Shaping a nanobody to a helical surface of an actinomycete glyoxalase

A protein surface that mixes small nonpolar side chains with carboxylates makes two demands on a binder: it must cover the hydrocarbon closely, and it must leave each acid either solvated or paired. The helical site considered here, on a glyoxalase from Actinomycetes, is such a surface, and the binder is a nanobody of 113 residues. All structures and binding effects below are computed estimates that only experiment could confirm.

Target sequence: MTSFAAVSVVTHDMAAAIDFYSCLGLRLASGGPTDDHVEFDGEGVRLMLDTETLISQLDPTWRRPTGGHAIALAFQCSAPAEVDALFEALTTLGAKAKQQPWNAFWGQRYASVLDMDGNQVDLFCPL

Starting nanobody: DVQLQASGGGSVQAGGSLRLSCVASQNISSLYFIGWYRQVPGSQRERVALIIASRMLYAGSVEGRFTISRDNAKNSIYLQMNNLKPEDSAVYYCRALYRESYWGQGTQVTVSS

Predicted structure:
Amino acid sequence: MTSFAAVSVVTHDMAAAIDFYSCLGLRLASGGPTDDHVEFDGEGVRLMLDTETLISQLDPTWRRPTGGHAIALAFQCSAPAEVDALFEALTTLGAKAKQQPWNAFWGQRYASVLDMDGNQVDLFCPL
Amino acid sequence: DVQLQASGGGSVQAGGSLRLSCVASQNISSLYFIGWYRQVPGSQRERVALIIASRMLYAGSVEGRFTISRDNAKNSIYLQMNNLKPEDSAVYYCRALYRESYWGQGTQVTVSS
């Protein structure tokens, strides 16, 4: 039976990526800031971090994508106030703000940041 | 809820040191955002020192003089303040961010010239 098991993020700075994702309810399951491969457990799905060094060894044609973001990672918060709290924590840690917290017309408290590698990460909670 | 109890304030001459303490009512090892803020009457609270995940961040005005630390076994957060200046006089508040923001009551620091 096929299942959705993991998302992998390529990072230029493993320590910074670990700090970022550690705020988001993920449990560091293996590896650390000096390793080329790190895994977080999320409820039913893993988040994997691989260094650019590792990915380039496996695929020498790999290039960091540019342009608009085709994929976003979305994290559901436990309360609307946590959207604002995590937005503050992540941006204070150095993540770039993309959308300040707001009450979206579809009924969610919503915010967006870019992770330390420029990937879109959304925070949300039903109102 | 997280309850925070701040202490360690007092009066000191310029150039002196103080150590602030903040004790949490529950295990702080899972808190990803903890820190110290200060407020002068008539102004907004300003960030002084934070621990976020594995990083320690300081306001430029205190960098090199203040050190934030945590002791998870004692559920405590500390601010070591060295080489104090009159402009460091303020009410200091500890803060924890866990699902929402929790604040301790303030502790007054007064630095005389």
């Amino acid at each position: 039976m096929t299942s959705f098991a993991a998302v992998s993020v390529v990072t230029h700075d493993m320590a910074a990526a670990i700090d970022f994702y550690s705020c988001l309810g993920l449990r560091l399951a293996s590896g650390g800031p000096t390793d080329d491969h790190v895994e977080f457990d999320g409820e039913g799905v893993r988040l994997m971090l691989d260094t650019e060094t590792l990915i380039s060894q496996l695929d020498p044609t790999w290039r960091r994508p540019t342009g608009g973001h085709a994929i976003a990672l979305a994290f559901q918060c436990s309360a609307p106030a946590e959207v604002d709290a995590l937005f503050e924590a992540l941006t204070t840690l150095g993540a770039k703000a993309k959308q300040q917290p707001w009450n979206a017309f579809w009924g969610q408290r919503y915010a967006s940041v870019l992770d330390m590698d420029g990937n879109q990460v959304d925070l949300f909670c039903p109102l | 809820d997280v309850q925070l109890q701040a202490s360690g304030g007092g009066s000191v001459q310029a150039g002196g040191s103080l150590r602030l303490s903040c004790v949490a009512s529950q295990n702080i090892s899972s808190l990803y955002f903890i820190g110290w803020y200060r407020q002068v009457p008539g102004s907004q609270r300003e960030r002084v020192a934070l621990i976020i995940a594995s990083r320690m961040l300081y306001a430029g005005s205190v960098e090199g003089r203040f050190t934030i630390s945590r002791d998870n076994a004692k559920n405590s957060i500390y601010l070591q303040m060295n080489n104090l200046k009159p402009e460091d006089s303020a009410v200091y508040y500890c803060r924890a961010l866990y699902r929402e923001s929790y604040w301790g009551q303030g502790t007054q620091v007064t630095v005389s010239s």

Residues are numbered sequentially along each chain, not by an antibody scheme. The target presents Asp19, Ser22 and Cys23 on one helical stretch, and Ala81, Glu82, Ala85, Leu86, Glu88, Ala89, Thr92 and Leu93 on another. The nanobody initially meets them with Tyr32 and Phe33 of CDR1, framework Arg47, Ile52, Ala53, Ser54, Arg55 and Leu57 of CDR2, and Arg95, Leu97 and Arg99 of CDR3. Every swap is made in the nanobody, and each variant is compared with the reference, the best design up to that point.

For R55F + L57F + R95I + R99K, the prediction is that binding falls sharply. No reliable pose emerges. The reference has Arg55 hydrogen-bonded to the backbone of the target's Leu93 and Arg95 in a salt bridge with its Glu88. Neither replacement can do the same, although the four swaps cannot be judged separately.

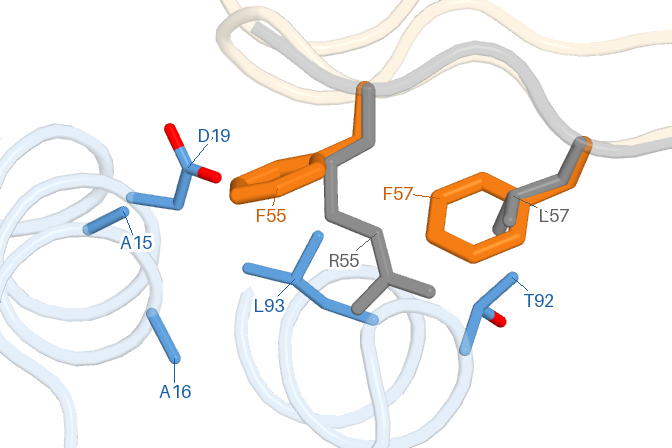
R55F and L57F overlaid on the reference pose near the target's Asp19, Thr92 and Leu93, with old side chains gray, new ones orange and target residues blue. Only one of the repeated predictions is pictured each time, with dashes for its possible hydrogen bonds; only those that persist from model to model count as bonds in the text.

In silico, A53I + S54Y + R55Y + R95T looks like a major downgrade. Its placement is unresolved. Small Ala53 and Ser54 both contact the target's Asp19 in the reference, so bulkier residues may crowd this corner, and the Arg95 charge is again removed.

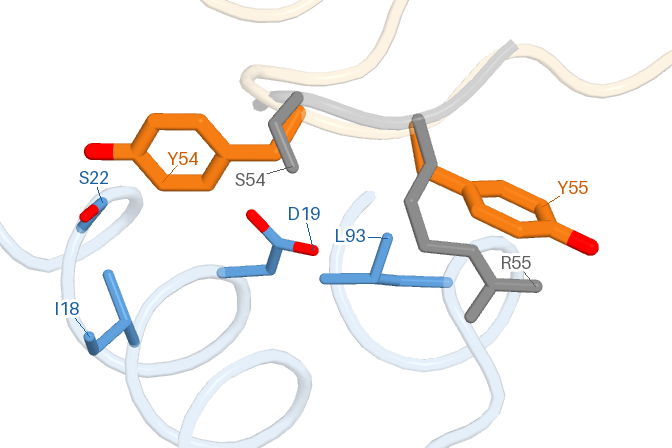
S54Y and R55Y superimposed on the reference pose beside the target's Asp19, Ser22 and Leu93.

For the Y32L variant, predicted binding strength grows substantially. Tyr32 lies against the target's Cys23, Leu86 and Ala89, whereas leucine exchanges Cys23 for Ala85. The nanobody's Phe33, Ile52 and Ala53 gain contacts with Glu88, Ala89 and Leu93, respectively, while Arg55 loses its packing on Leu93 and Arg99 its backbone bond to Glu82. The smaller side chain plausibly lets the loops settle differently on the helix. This variant becomes the reference.

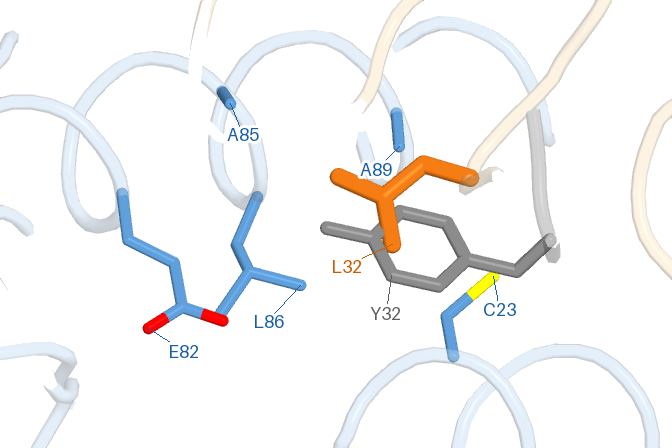
Y32L among the target's Cys23, Ala85, Leu86 and Ala89.

With S29D + L32Y + A53Q + Y98A swapped in, the nanobody is modelled as a stronger binder. The returning tyrosine keeps the leucine's contacts and now also packs against and hydrogen-bonds to the target's Glu82. Gln53 extends the alanine's reach from Asp19 and Leu93 to Ser22 and Cys23. Position 29 makes no steady contact, and position 98 only grazes Ala85. The nanobody's Arg99 gains contact with Glu82, and Ser54 loses a backbone bond to Asp19. Credit belongs to the set, which is carried forward whole.

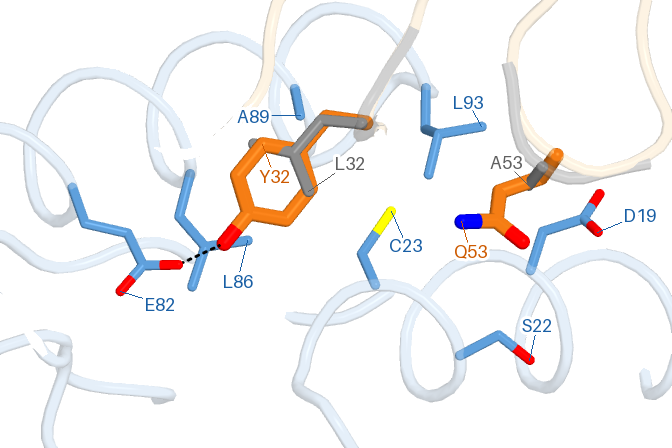
L32Y and A53Q with the target's Asp19, Ser22, Cys23, Glu82 and Leu86.

The computed call for L50P + I52V + S54R + R95N is that binding is far down. The complex is too uncertain to interpret. Proline may distort CDR2, valine shortens a well-packed side chain, and the native Ser54 and Arg95 partners of the target's Asp19 and Glu88 are both replaced.

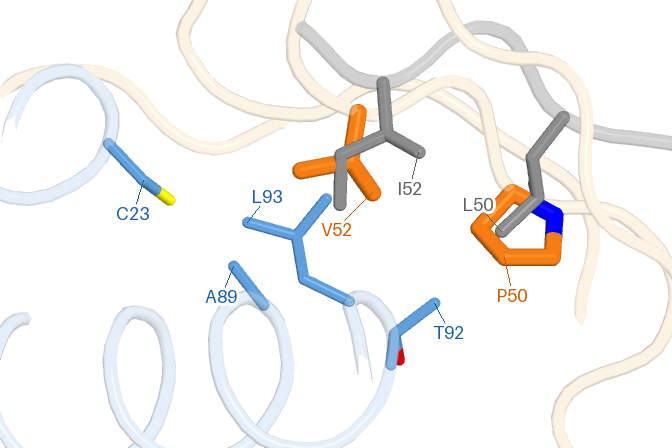
L50P and I52V near the target's Ala89, Thr92 and Leu93.

Checked computationally, I52F + R55F + L97V + R99N appears much weaker. No dependable arrangement is found. Arg55, which in this reference forms a salt bridge with the target's Asp19, loses its charge while two nonpolar contact residues change shape, so the cause remains open.

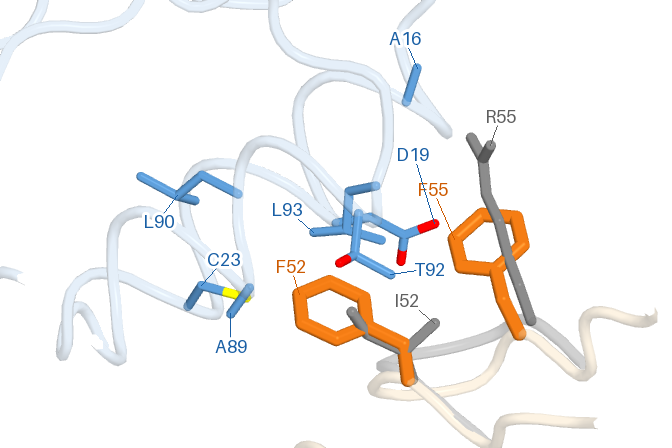
I52F and R55F placed on the reference pose near the target's Asp19, Ala89 and Leu93.

With R99A, the expected strength of binding rises. Arg99 rests against the target's Glu82 without forming a salt bridge, and alanine preserves the contact. The long, flexible side chain therefore seems dispensable. Elsewhere, the nanobody's Ser54 recovers its backbone bond to Asp19. R99A joins the reference.

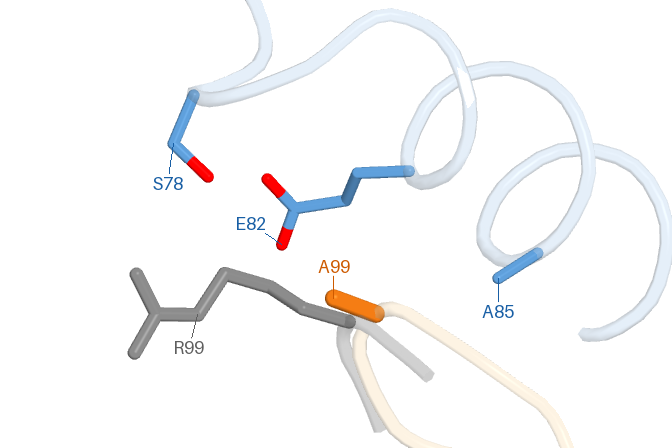
R99A beside the target's Glu82 and Ala85.

Introducing I52F gives a far weaker predicted binder. Isoleucine covers the target's Ala89, Thr92 and Leu93, but phenylalanine lies on Cys23, Ala85, Leu86 and Ala89 in a shifted pose. The nanobody's Tyr32 loses Leu86, Ala89 and its bond to Glu82, as though displaced by the new ring. Fresh contacts, including a hydrogen bond from its Tyr37 to Glu88, evidently do not compensate.

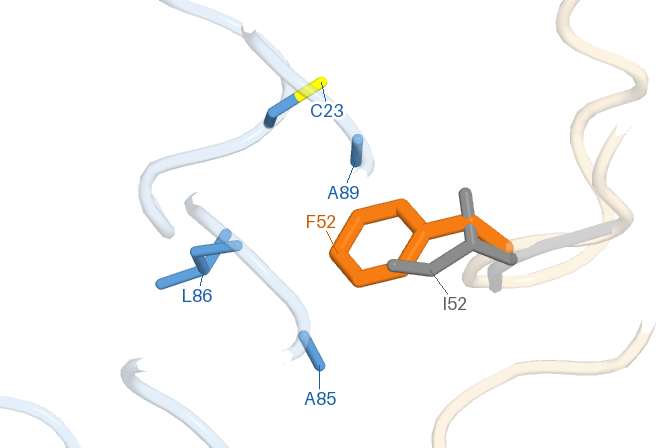
I52F with the target's Cys23, Ala85, Leu86 and Ala89, the earlier binder overlaid on the new pose.

For Y32D + R55L + R95N + L97F, the estimate is a steep drop in binding. The pose is undetermined. Aspartate would bring negative charge to the target's nonpolar patch beside Glu82, and asparagine cannot supply the charge that pairs with Glu88. Either could contribute.

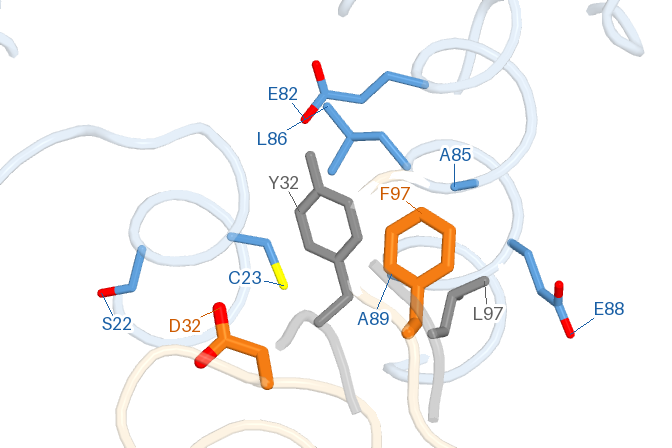
Y32D and L97F mapped onto the reference pose near the target's Glu82, Ala85, Leu86 and Glu88.

In the model, Y32F looks like a downgrade. Phenylalanine retains the packing on the target's Glu82, Ala85, Leu86 and Ala89, but cannot hydrogen-bond to Glu82. Since only the hydroxyl differs, that bond probably accounts for the loss. The earlier success of leucine came against a tyrosine that was not making it.

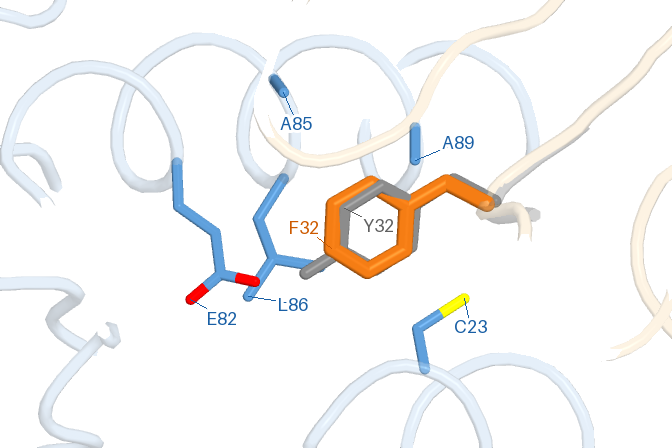
Y32F against the target's Glu82, Ala85, Leu86 and Ala89.

For the Y32F + L50Y + I52V + R95F variant, computed binding strength shrinks drastically. No convincing complex forms. The swaps remove the polar partners of the target's Glu82 and Glu88 together, besides reshaping CDR2 near Thr92.

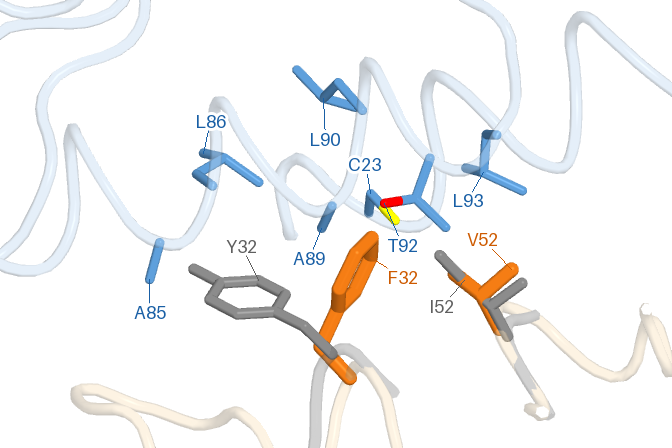
Y32F and I52V set on the reference pose near the target's Leu86, Ala89 and Leu93.

Swapping in I52V leaves a weaker binder, by prediction. Valine, one carbon shorter, still touches the target's Leu93 but no longer Ala89 or Thr92, suggesting that the space is underfilled. The nanobody's Arg55 gains a bond to the Leu93 backbone, while Gln53 loses contact with Ser22.

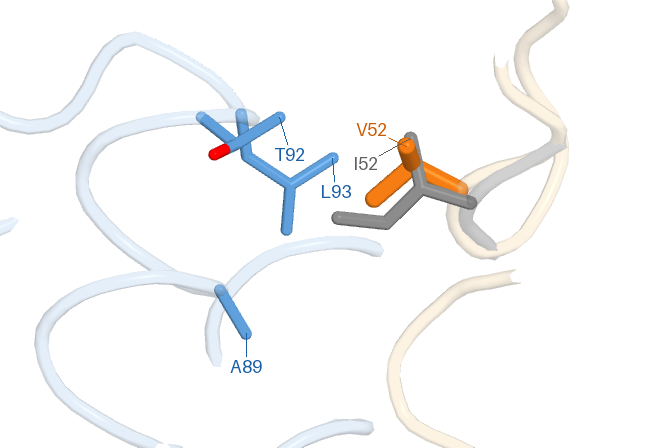
I52V facing the target's Ala89, Thr92 and Leu93.

The forecast for Y32F + I52V + L57M + L97A is that binding is greatly reduced. Its geometry cannot be assigned. Two individually unfavorable swaps are combined with changes to the leucines covering the target's Thr92, Ala85 and Glu88, so packing losses may accumulate.

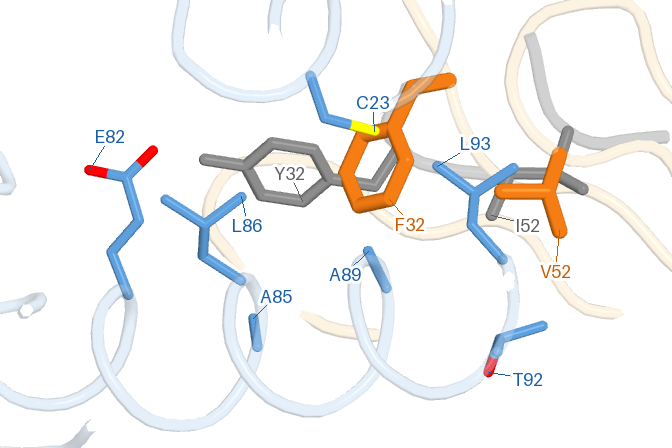
Y32F and I52V drawn on the reference pose with the target's Glu82, Ala89, Thr92 and Leu93.

Assessed in silico, R95P is a severe downgrade. No trustworthy pose remains. Proline abolishes the salt bridge with the target's Glu88 and may also disturb the base of CDR3. Every variant lacking Arg95 fares similarly, which is consistent with a need for the charge, although none tests charge alone.

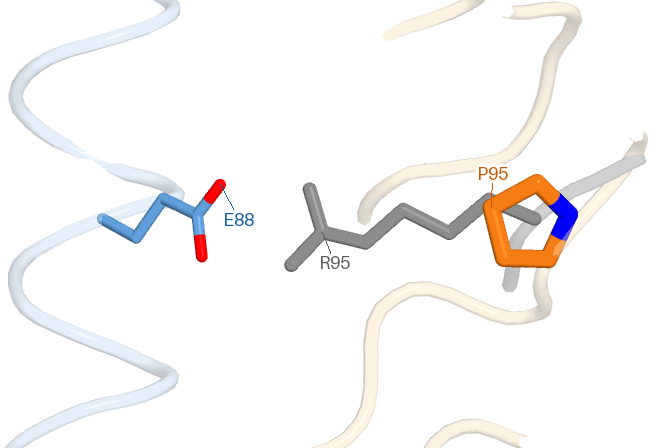
R95P overlaid on the reference pose opposite the target's Glu88.

For L97I, modelled binding strength falls a long way. The nanobody has no well-defined position on the target. Leu97 packs against the target's Ala85 and Glu88, and isoleucine has the same size but branches nearer the backbone. Shape, or its effect on the loop, therefore seems to matter beyond hydrophobicity.

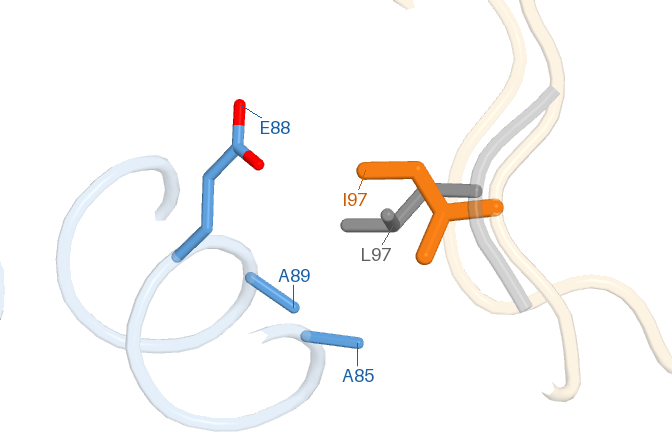
L97I superimposed on the reference pose beside the target's Ala85, Glu88 and Ala89.

With R55F in place, the nanobody is expected to bind much more weakly. The docking becomes uncertain. Arg55 only brushes the target's Asp19 and Leu93 in this reference, so its contacts do not explain a loss this large. A positive charge near the aspartate may help nonetheless.

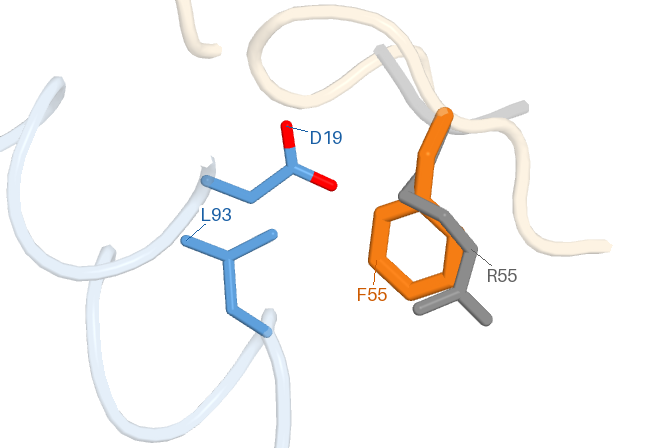
R55F placed on the reference pose near the target's Asp19 and Leu93.

For Y32V + I52M + L57S + A99N, the calculation puts binding far lower. No credible pose is obtained. Valine and serine offer less surface to the target's helix than Tyr32 and Leu57, and the tyrosine's bond to Glu82 is forfeited, but no single swap can be blamed.

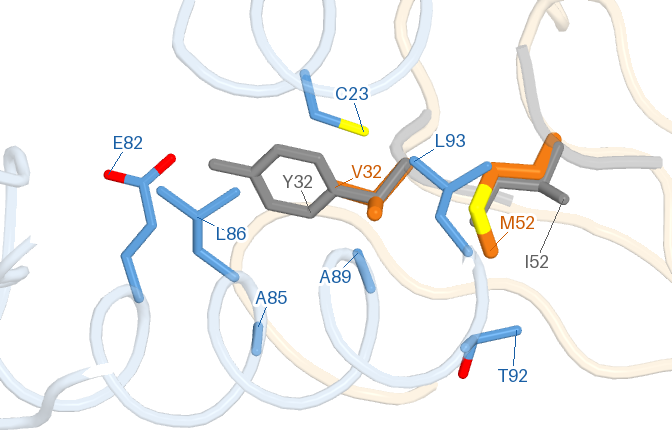
Y32V and I52M mapped onto the reference pose near the target's Glu82, Leu86, Ala89 and Leu93.

On computational inspection, I52L looks like a large step down. Leucine keeps the target's Thr92 and Leu93 but misses Ala89. The nanobody's Arg55 gains a bond to the Leu93 backbone, while Gln53 loses its packing on Asp19 and Ser54 its backbone bond there. Moving one branch appears to unsettle the neighboring loop.

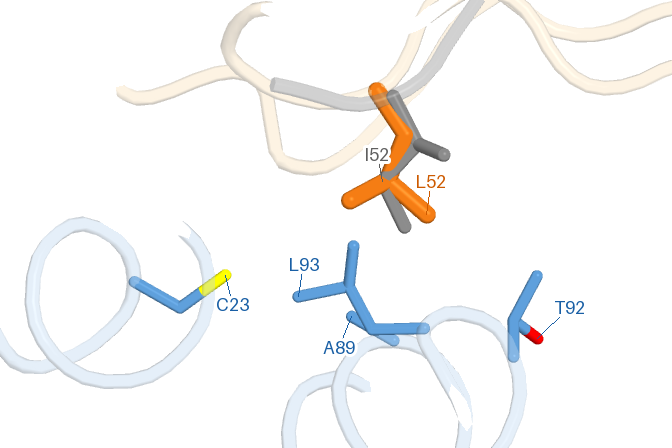
I52L beside the target's Ala89, Thr92 and Leu93.

The best design overall is the reference established by R99A. It differs from the start by S29D + A53Q + Y98A + R99A and is predicted to bind far better, with a confidently modelled interface.

Final nanobody: DVQLQASGGGSVQAGGSLRLSCVASQNIDSLYFIGWYRQVPGSQRERVALIIQSRMLYAGSVEGRFTISRDNAKNSIYLQMNNLKPEDSAVYYCRALAAESYWGQGTQVTVSS

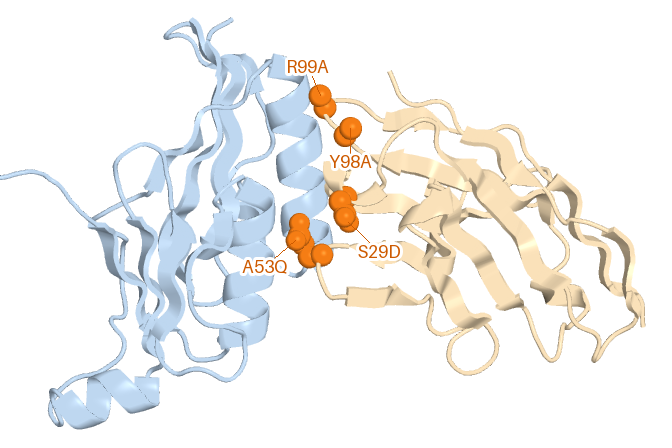
The final complex, with the target pale blue, the nanobody pale orange and side chains that differ from the start as orange spheres.

The predictions favor a binder that fits the target's nonpolar helix face closely and supplies partners for the acids around it. At position 32, tyrosine covers Ala85, Leu86 and Ala89 while bonding to Glu82, and leucine also serves well in the starting background. Position 52 favors isoleucine, spanning Ala89, Thr92 and Leu93, and position 97 favors leucine over its isomer. Arg95 pairs with Glu88, Ser54 bonds to Asp19, and Gln53 reaches Ser22 and Cys23, though its benefit is not isolated. The nanobody's Phe33, Arg47 and Leu57 complete the interface without having been tested individually, and a small alanine suits position 99. The changes to avoid are replacing Arg95 or Arg55, removing the Tyr32 hydroxyl once it is engaged, and treating similar hydrophobic residues as interchangeable at positions 52 and 97.